User: The target is a plasmid stabilization system protein from unclassified Candidatus Peregrinibacteria.

Target sequence: MDKIQKFLLKLNTANRITLLEALNDVKALNLEKYDIKQLQGFRSIFRLRKGKIRIIFRKDGDIGTLLDISYRKDAYRK

Starting antibody Fv, numbered sequentially along each chain: VH: QVQLVQSGAEVKKPGESVKVSCKASGYTFTDYGMHWVRQAPGQGLEWMGWINPSSGSTQYNEKFKGRVTITADKSTSTAYMELSSLRSEDTAVYYCARRDDDTVYWGQGTTVTVSS VL: DIQMTQSPSSLSASVGDRVTITCKASQNIYKYLAWYQQKPGKAPKLLISSASSLQSGVPSRFSGSGSGTDFTLTISSLQPEDFATYFCQQLFTRRWTFGQGTKVEIK

Here is the predicted structure of the unmutated complex.
């Protein structure tokens, strides 16, 4: 079970659905509805934010390649 | 050296279907997606859909969903676009296109004429 | 969808004129913008990629500028072979969208 699948299993149902939709949209480069920022110093690497979830991906022509996923830990570290 | 060679012009009647082929050469066919775009006479370009030739995964413009089917044959390095239930407004030039980073390679276009 | 608004829709110009065509995206597409020339009965010819990168074999009188949402194609001195339709394309998303085109005609 890879890191993404283990991360998904830790989420509640609503957050898991939200993340899965965002992951599919990244792969399909369906980016219009997301908070997207280009990473400084990288021409084709972007950060997507959705709620508490951050996805780092590379735009490879027609495909988005997932590089990393993280949770905004500061929002939960109290 | 990248080449996309499309099938020849087609004349169809309303209600028929058309299947346009796009044979790729000069690159590894399964490494790049294939787009289909059309242009009606005197009109702009309109994206129809896309296929990943490796997985067979597709994505369609909702305008054409239900009438367009995009396929790929890895053994012949050929992509296909089939448009069913043709109408006169489907008269257009149909292009296949492949993207590599910032470069786009276009097929020569296939004229499809739908008339009574 | 990311909408591409191109202006003008047509223009009349003389050989030697400076021609400027603009394209505006409905959201940030960074530099994922291409410019094409198209003549009747022909496939689109790529002129400019990445907003400003001139394609091999394209005359240096063609140039592109801009990023984000506002982009410009410039022909510094129009030649007889430049009478054609020009359009932009965004490549930020997989679903491509195109400007409506600008027809450049002889005055």
């Amino acid at each position: 079970m890879d890191k993404i699948q283990k991360f998904l299993l830790k989420l509640n149902t609503a957050n898991r659905i939200t993340l899965l939709e965002a992951l599919n949209d990244v792969k399909a480069l369906n980016l219009e509805k997301y908070d997207i920022k280009q990473l400084q110093g990288f021409r084709s690497i972007f950060r997507l934010r959705k709620g508490k979830i951050r996805i780092i991906f590379r735009k490879d022509g027609d495909i988005g390649t997932l590089l990393d996923i993280s949770y905004r830990k500061d929002a939960y570290r109290k | 050296q990248v080449q996309l060679v499309q099938s020849g012009a087609e004349v169809k009647k309303p209600g028929e279907s058309v299947k346009v082929s796009c044979k790729a050469s000069g690159y590894t066919f399964t490494d790049y997606g294939m787009h289909w775009v059309r242009q009606a006479p005197g009109q702009g370009l309109e994206w129809m859909g896309w296929i990943n030739p490796s997985s067979g995964s597709t994505q369609y413009n909702e305008k054409f969903k239900g009438r367009v089917t995009i396929t790929a044959d890895k053994s012949t390095s050929t992509a296909y676009m089939e448009l069913s239930s043709l109408r006169s407004e489907d008269t257009a030039v149909y292009y296949c296109a492949r993207r590599d980073d910032d470069t786009v390679y276009w097929g020569q276009g296939t004229t499809v004429t739908v008339s009574s | 969808d990311i909408q591409m608004t191109q202006s003008p829709s047509s223009l009349s110009a003389s050989v030697g004129d400076r021609v400027t065509i603009t394209c505006k995206a409905s959201q940030n597409i960074y530099k994922y913008l291409a410019w094409y020339q198209q003549k009747p009965g022909k496939a689109p010819k790529l002129l400019i990629s990445s907003a400003s990168s001139l394609q091999s074999g394209v005359p240096s009188r063609f140039s592109g500028s801009g990023s984000g949402t506002d982009f410009t194609l410039t022909i510094s001195s129009l030649q007889p072979e430049d009478f054609a339709t020009y359009f932009c394309q965004q490549l930020f998303t997989r679903r491509w969208t195109f400007g409506q085109g600008t027809k450049v005609e002889i005055k």

All structures and binding effects here are computed rather than measured, and may be mistaken.

Would aspartate in place of heavy-chain Trp50, with threonine in place of light-chain Arg94, strengthen the grip on the target?

Reply: No, the predicted grip weakens sharply. Trp50, in CDR-H2, hydrogen-bonds to target Asp62, while Arg94, in CDR-L3, bonds to the backbone of target Lys27 and Asp62. The mutant has no reliable bound structure. Aspartate may repel Asp62 and threonine may be too short, but their effects cannot be separated.

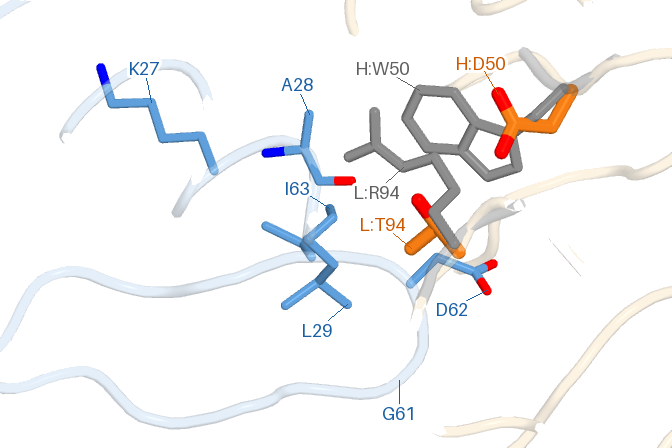
Heavy-chain Asp50 and light-chain Thr94 overlaid on the earlier pose near target Lys27 and Asp62, with old side chains gray, new ones orange and the target blue. Dashes in these pictures mark polar contacts in a single prediction; the description keeps to bonds found in a majority of the models.

User: With leucine in place of heavy-chain His35, how does binding compare with the running best?

Reply: It is predicted to be far worse. His35, in CDR-H1, rests against target Asp62 and hydrogen-bonds to it. Leucine cannot make that bond, which may be why no convincing complex emerges.

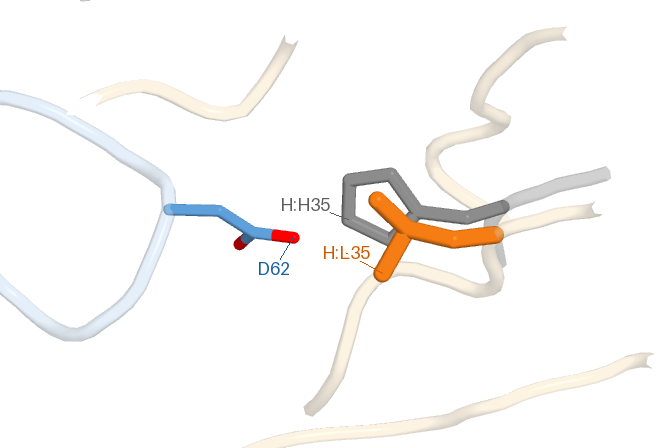
Leucine replacing heavy-chain His35, beside target Asp62.

User: Should isoleucine in place of light-chain Arg94 be avoided?

Reply: Yes, predicted binding drops steeply, and the antibody's placement becomes uncertain. Arginine lies against target Ala28 and reaches the backbone of Lys27 and Asp62. Isoleucine offers a greasy surface but no side-chain hydrogen bonds, suggesting that packing alone is insufficient here.

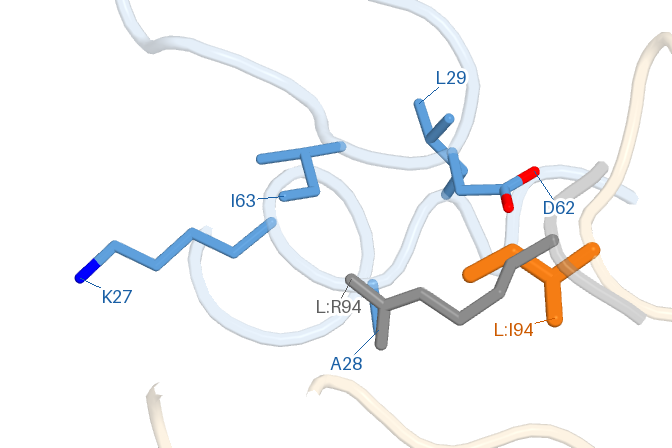
Isoleucine replacing light-chain Arg94, near target Lys27, Ala28 and Asp62.

User: Does the antibody attach better with glycine in place of heavy-chain Arg99 and isoleucine in place of light-chain Arg94?

Reply: No, it is modelled to attach far less well, with no dependable pose. Arg99, in CDR-H3, presses against target Gly61 and Asp62 but sits near the like charge of Lys59. Glycine removes both the packing and the possible repulsion. Since Ile94 is already damaging alone, this says little about position 99.

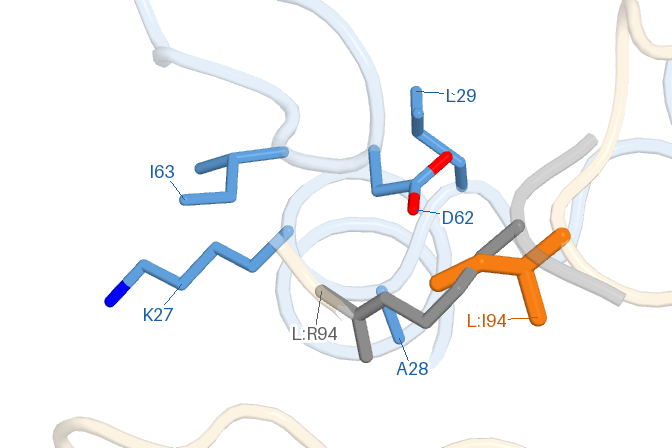
Isoleucine replacing light-chain Arg94, among target Lys27, Leu29 and Asp62.

User: I'm thinking about leucine in place of heavy-chain Trp50 and phenylalanine in place of light-chain Tyr30. Worth it?

Reply: Probably not; binding is predicted to fall a long way. Leucine cannot supply tryptophan's hydrogen bond to target Asp62. Phenylalanine, in CDR-L1, retains the ring that lies against target Gln38 and Phe46 but lacks the hydroxyl for bonding to the Ile36 backbone. No trustworthy pose results, and either mutation could be responsible.

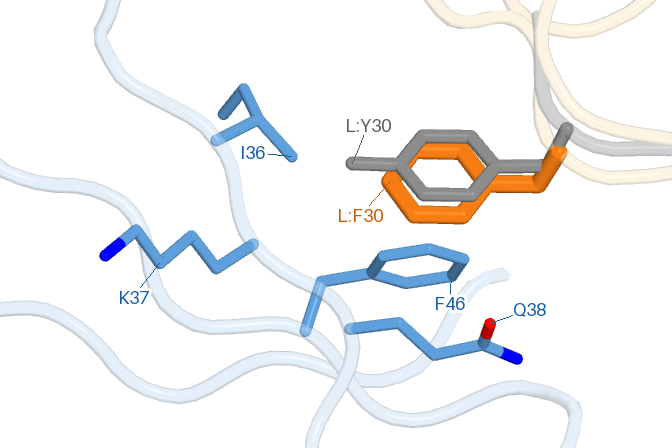
Phenylalanine replacing light-chain Tyr30, near target Ile36, Gln38 and Phe46.

User: Would aspartate in place of light-chain Lys31, with tryptophan in place of light-chain Tyr32, tighten the grip?

Reply: Yes, it strengthens predicted binding, and this mutant becomes the running best. In CDR-L1, Lys31 has no lasting contact, whereas Asp31 forms a salt bridge with target Arg43. Tyr32 touches target Phe46 and Lys59; Trp32 keeps Lys59 and trades Phe46 for Arg43 and Ser44.

Heavy-chain Asp102 also pairs with Arg43, and heavy-chain Arg99 with target Asp62, although light-chain Phe92 loses its backbone bond to Lys59. Surrounding Arg43 with acids and a broad ring plausibly helps, but the credit belongs to the mutations jointly.

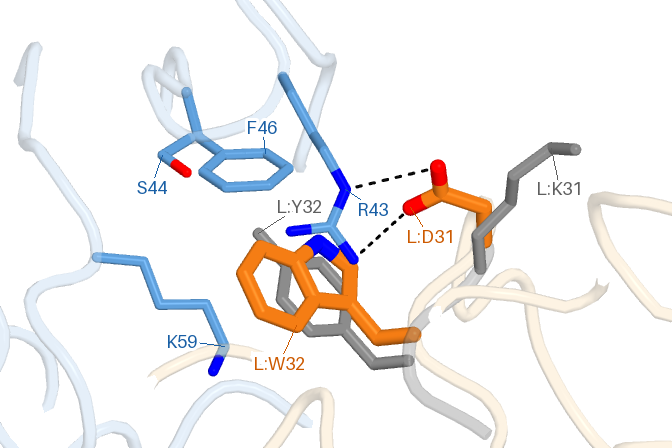
Aspartate and tryptophan replacing light-chain Lys31 and Tyr32, near target Arg43, Ser44 and Lys59.

User: How does binding compare after putting tyrosine in place of both heavy-chain Arg99 and light-chain Arg94?

Reply: It is computed to be much worse than the running best. Tyr99 still touches target Gly61 but forfeits the salt bridge to Asp62. Tyr94 lies along target Ala28, Leu29 and Asn30 without arginine's backbone bonds, and heavy-chain Asp102 loses Arg43. The added packing apparently cannot repay these polar losses.

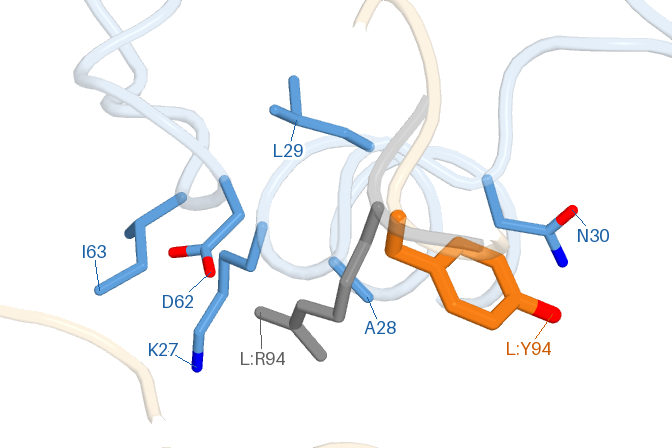
Tyrosine replacing light-chain Arg94, near target Ala28, Leu29 and Asn30.

User: Should I avoid leucine in place of light-chain Phe92?

Reply: No, it boosts predicted binding and joins the running best. Phe92, in CDR-L3, nestles against target Leu31 and Phe46. Leucine keeps the Phe46 contact and regains the backbone hydrogen bond to target Lys59. A smaller hydrophobic side chain may let the loop settle more favorably.

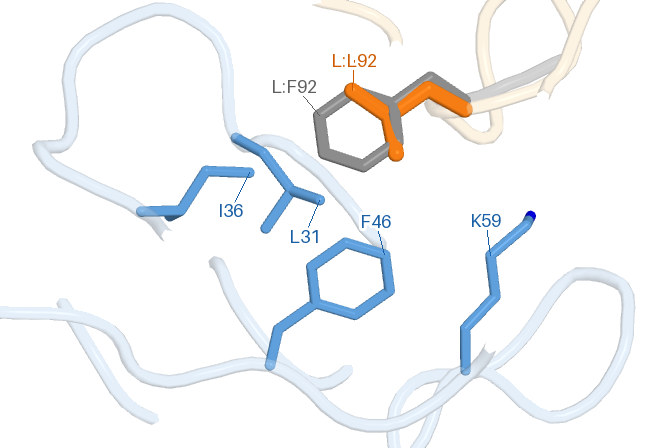
Leucine replacing light-chain Phe92, near target Leu31, Phe46 and Lys59.

User: Is attachment better with valine in place of heavy-chain Asp101?

Reply: No, it is expected to be far poorer. Asp101, in CDR-H3, only grazes target Asp60 and Gly61, and valine merely brushes Arg43, so direct contacts explain little. Heavy-chain Arg99 does lose its salt bridge to target Asp62, hinting that Asp101 helps organize the loop.

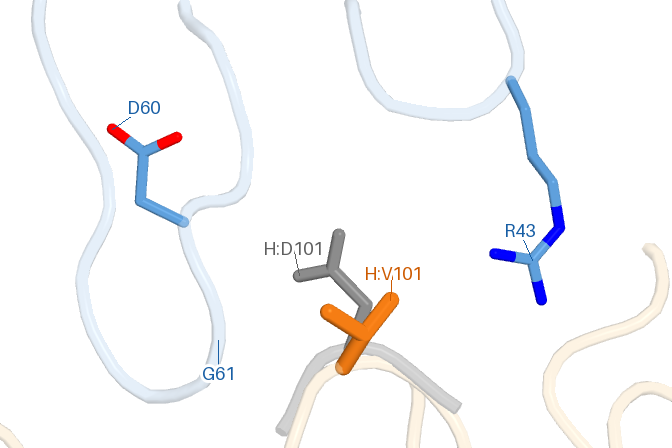
Valine replacing heavy-chain Asp101, near target Arg43, Asp60 and Gly61.

User: Is proline in place of light-chain Leu92 worth trying?

Reply: Probably not; a large fall in binding is predicted, with no settled pose. Leu92 packs against target Phe46 and bonds to Lys59 through its backbone. Proline's constrained ring could distort the loop and disturb both interactions.

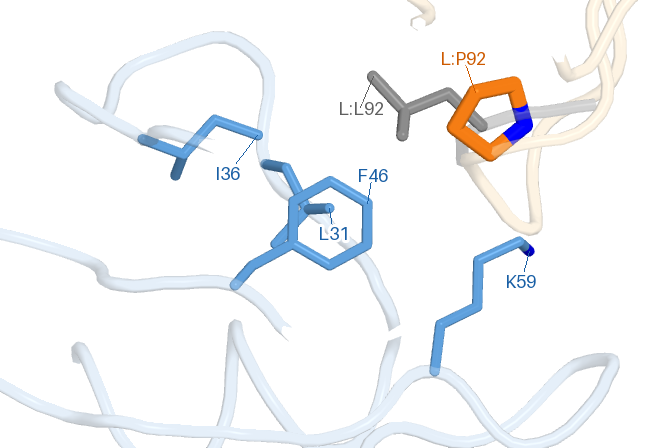
Proline replacing light-chain Leu92, overlaid on the earlier pose near target Phe46 and Lys59.

User: Would glutamine in place of light-chain Trp32 strengthen the hold?

Reply: No, the modelled hold is much weaker, and no clear binding position emerges. Trp32 spreads across target Arg43, Ser44 and Lys59. Aromatic faces suit long, positively charged side chains, and glutamine probably cannot provide the surface that tryptophan or the original tyrosine does.

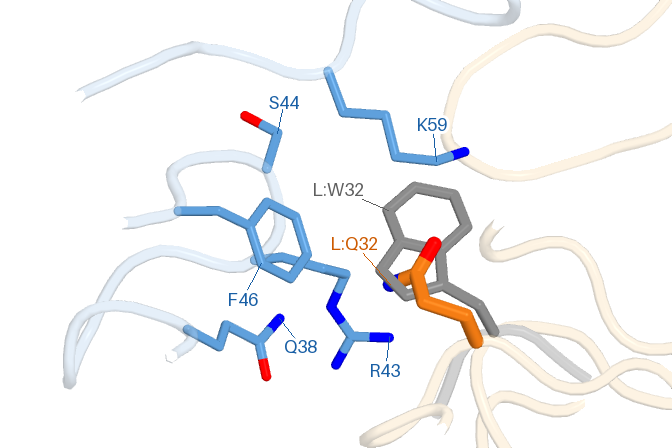
Glutamine replacing light-chain Trp32, near target Arg43, Ser44 and Lys59.

User: With arginine in place of light-chain Thr93, how does the antibody compare?

Reply: It is predicted to bind far worse. Thr93, in CDR-L3, sits against target Glu32, so arginine might seem a natural partner, yet no credible complex forms. The contacts do not explain why; a nearby opposite charge is no guarantee of a salt bridge.

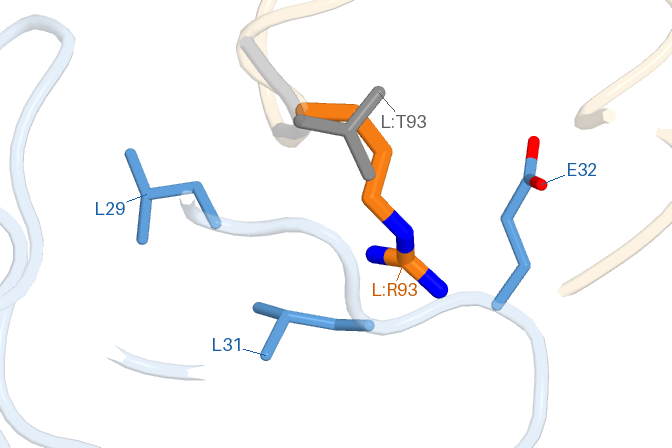
Arginine replacing light-chain Thr93, near target Leu31 and Glu32.

User: Should methionine in place of heavy-chain Gln59, with tyrosine in place of light-chain Thr93, be avoided?

Reply: Not necessarily; the pair is predicted to be neutral, and the running best stands. Gln59, in CDR-H2, skims target Ala28, whereas methionine packs against Asn30. Tyr93 keeps target Glu32 and adds Leu31 and Ile36. Light-chain Arg94 gains a bond to the target's Ala28 backbone, while light-chain Tyr30 loses its bond to Ile36, so gains and losses may cancel. Bulk alone seems not to explain the Arg93 result.

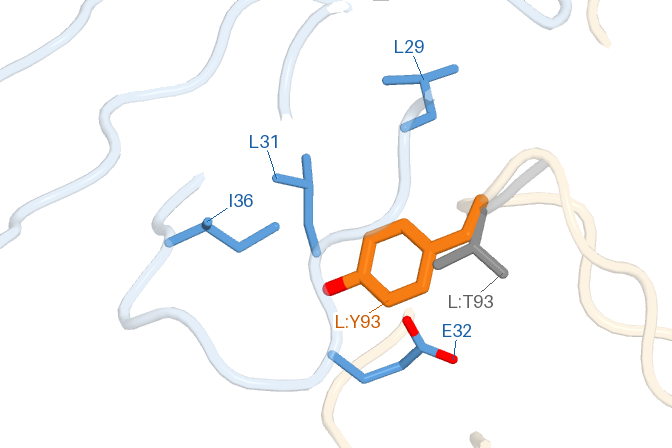
Tyrosine replacing light-chain Thr93, near target Leu31, Glu32 and Ile36.

User: Does it attach better with aspartate in place of light-chain Leu92 and proline in place of light-chain Thr93?

Reply: No, predicted attachment is far weaker, and the pose is unresolved. Aspartate puts a charge where leucine meets target Phe46, while proline constrains the backbone beside target Glu32. Either could upset CDR-L3.

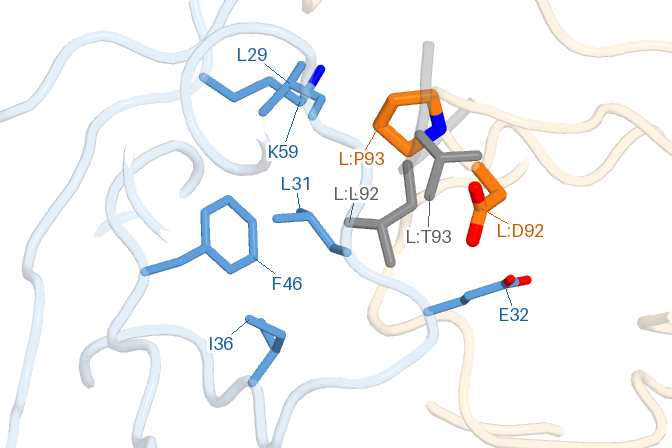
Aspartate and proline replacing light-chain Leu92 and Thr93, near target Glu32, Phe46 and Lys59.

User: What about phenylalanine in place of light-chain Tyr30 on its own? Worth it?

Reply: Probably, yes. A gain in binding is predicted, and the mutation is carried forward. Tyrosine here bonds to the backbone of target Ile36 and Gln38. Phenylalanine gives up those bonds but packs against Ile36 as well as Lys37, Gln38 and Phe46, while light-chain Leu92 picks up target Leu31. Snug packing seems to outweigh the hydroxyl. This casts suspicion on heavy-chain Leu50 in the earlier pairing, although the surrounding residues have since changed.

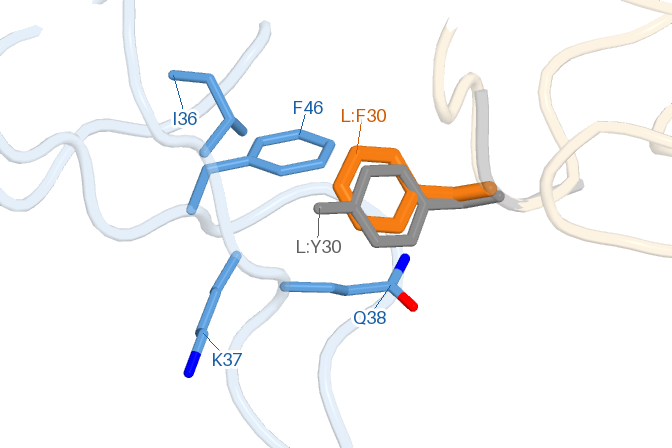
Phenylalanine replacing light-chain Tyr30, beside target Ile36, Lys37, Gln38 and Phe46.

User: Would serine in place of light-chain Phe30 improve the grip?

Reply: No, the computed grip weakens greatly, leaving no well-defined complex. Serine is probably too small to cover the target strand from Ile36 to Gln38 and neighboring Phe46, as either aromatic ring does.

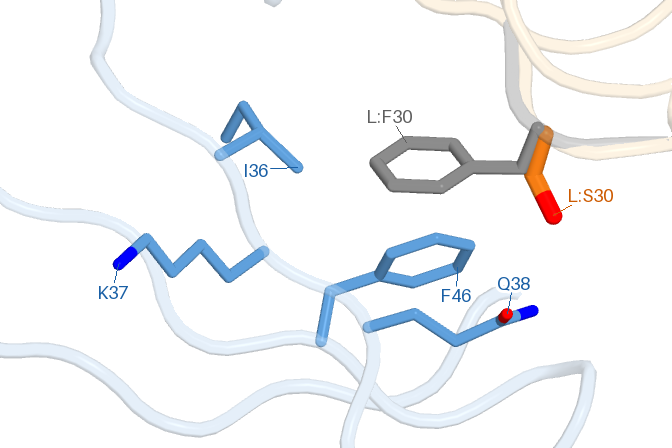
Serine replacing light-chain Phe30, overlaid on the earlier pose near target Ile36, Gln38 and Phe46.

User: How does tyrosine in place of light-chain Arg94, alone, compare with the running best?

Reply: It is predicted to bind much worse. Tyrosine touches target Leu29 and Asn30 and bonds to Leu29 backbone to backbone, but arginine's bonds to Lys27 and Asp62 disappear. Heavy-chain Trp50 also loses its bond to Asp62, and a new one from heavy-chain Gly33 apparently does not compensate. As with isoleucine, packing seems a poor substitute for arginine's hydrogen bonding.

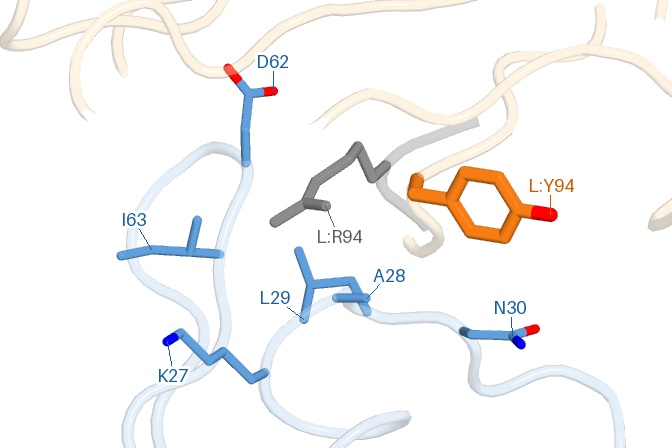
Tyrosine replacing light-chain Arg94, near target Lys27, Leu29, Asn30 and Asp62.

User: Which design is best overall, and what does this target want from a binder?

Reply: The best carries light-chain Phe30, Asp31, Trp32 and Leu92, with the heavy chain unchanged. It is predicted to bind far better than the starting antibody, with a confidently modelled interface.

Its sequence is: VH: QVQLVQSGAEVKKPGESVKVSCKASGYTFTDYGMHWVRQAPGQGLEWMGWINPSSGSTQYNEKFKGRVTITADKSTSTAYMELSSLRSEDTAVYYCARRDDDTVYWGQGTTVTVSS VL: DIQMTQSPSSLSASVGDRVTITCKASQNIFDWLAWYQQKPGKAPKLLISSASSLQSGVPSRFSGSGSGTDFTLTISSLQPEDFATYFCQQLLTRRWTFGQGTKVEIK

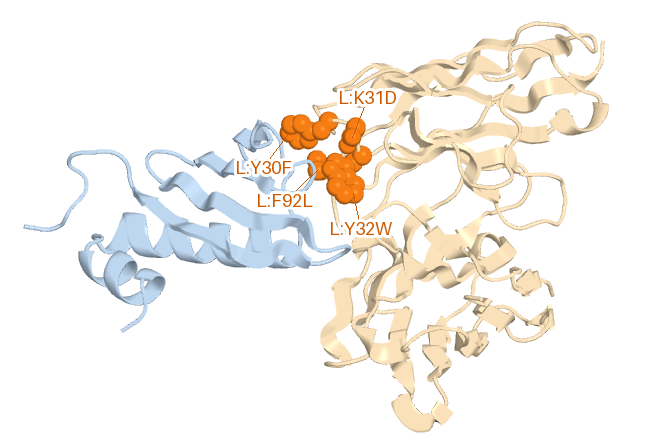
The whole final complex, with the target pale blue, the antibody pale orange and side chains that differ from the start as orange spheres.

The predictions favor hydrogen-bonding partners around target Asp62: heavy-chain His35 and Trp50, plus light-chain Arg94, which also reaches the Lys27 backbone. Heavy-chain Arg99 packs alongside. Around target Arg43, they favor acids at light-chain 31 and heavy-chain 102, with a broad aromatic ring at light-chain 32. The patch around target Phe46 suits hydrophobic residues: phenylalanine at light-chain 30 and leucine at light-chain 92, whose backbone bonds to target Lys59.

They argue against replacing the polar partners of Asp62, swapping the rings at light-chain 30 or 32 for smaller polar residues, and putting proline at light-chain 92 or arginine at 93. They also favor keeping heavy-chain Asp101, even though it scarcely meets the target.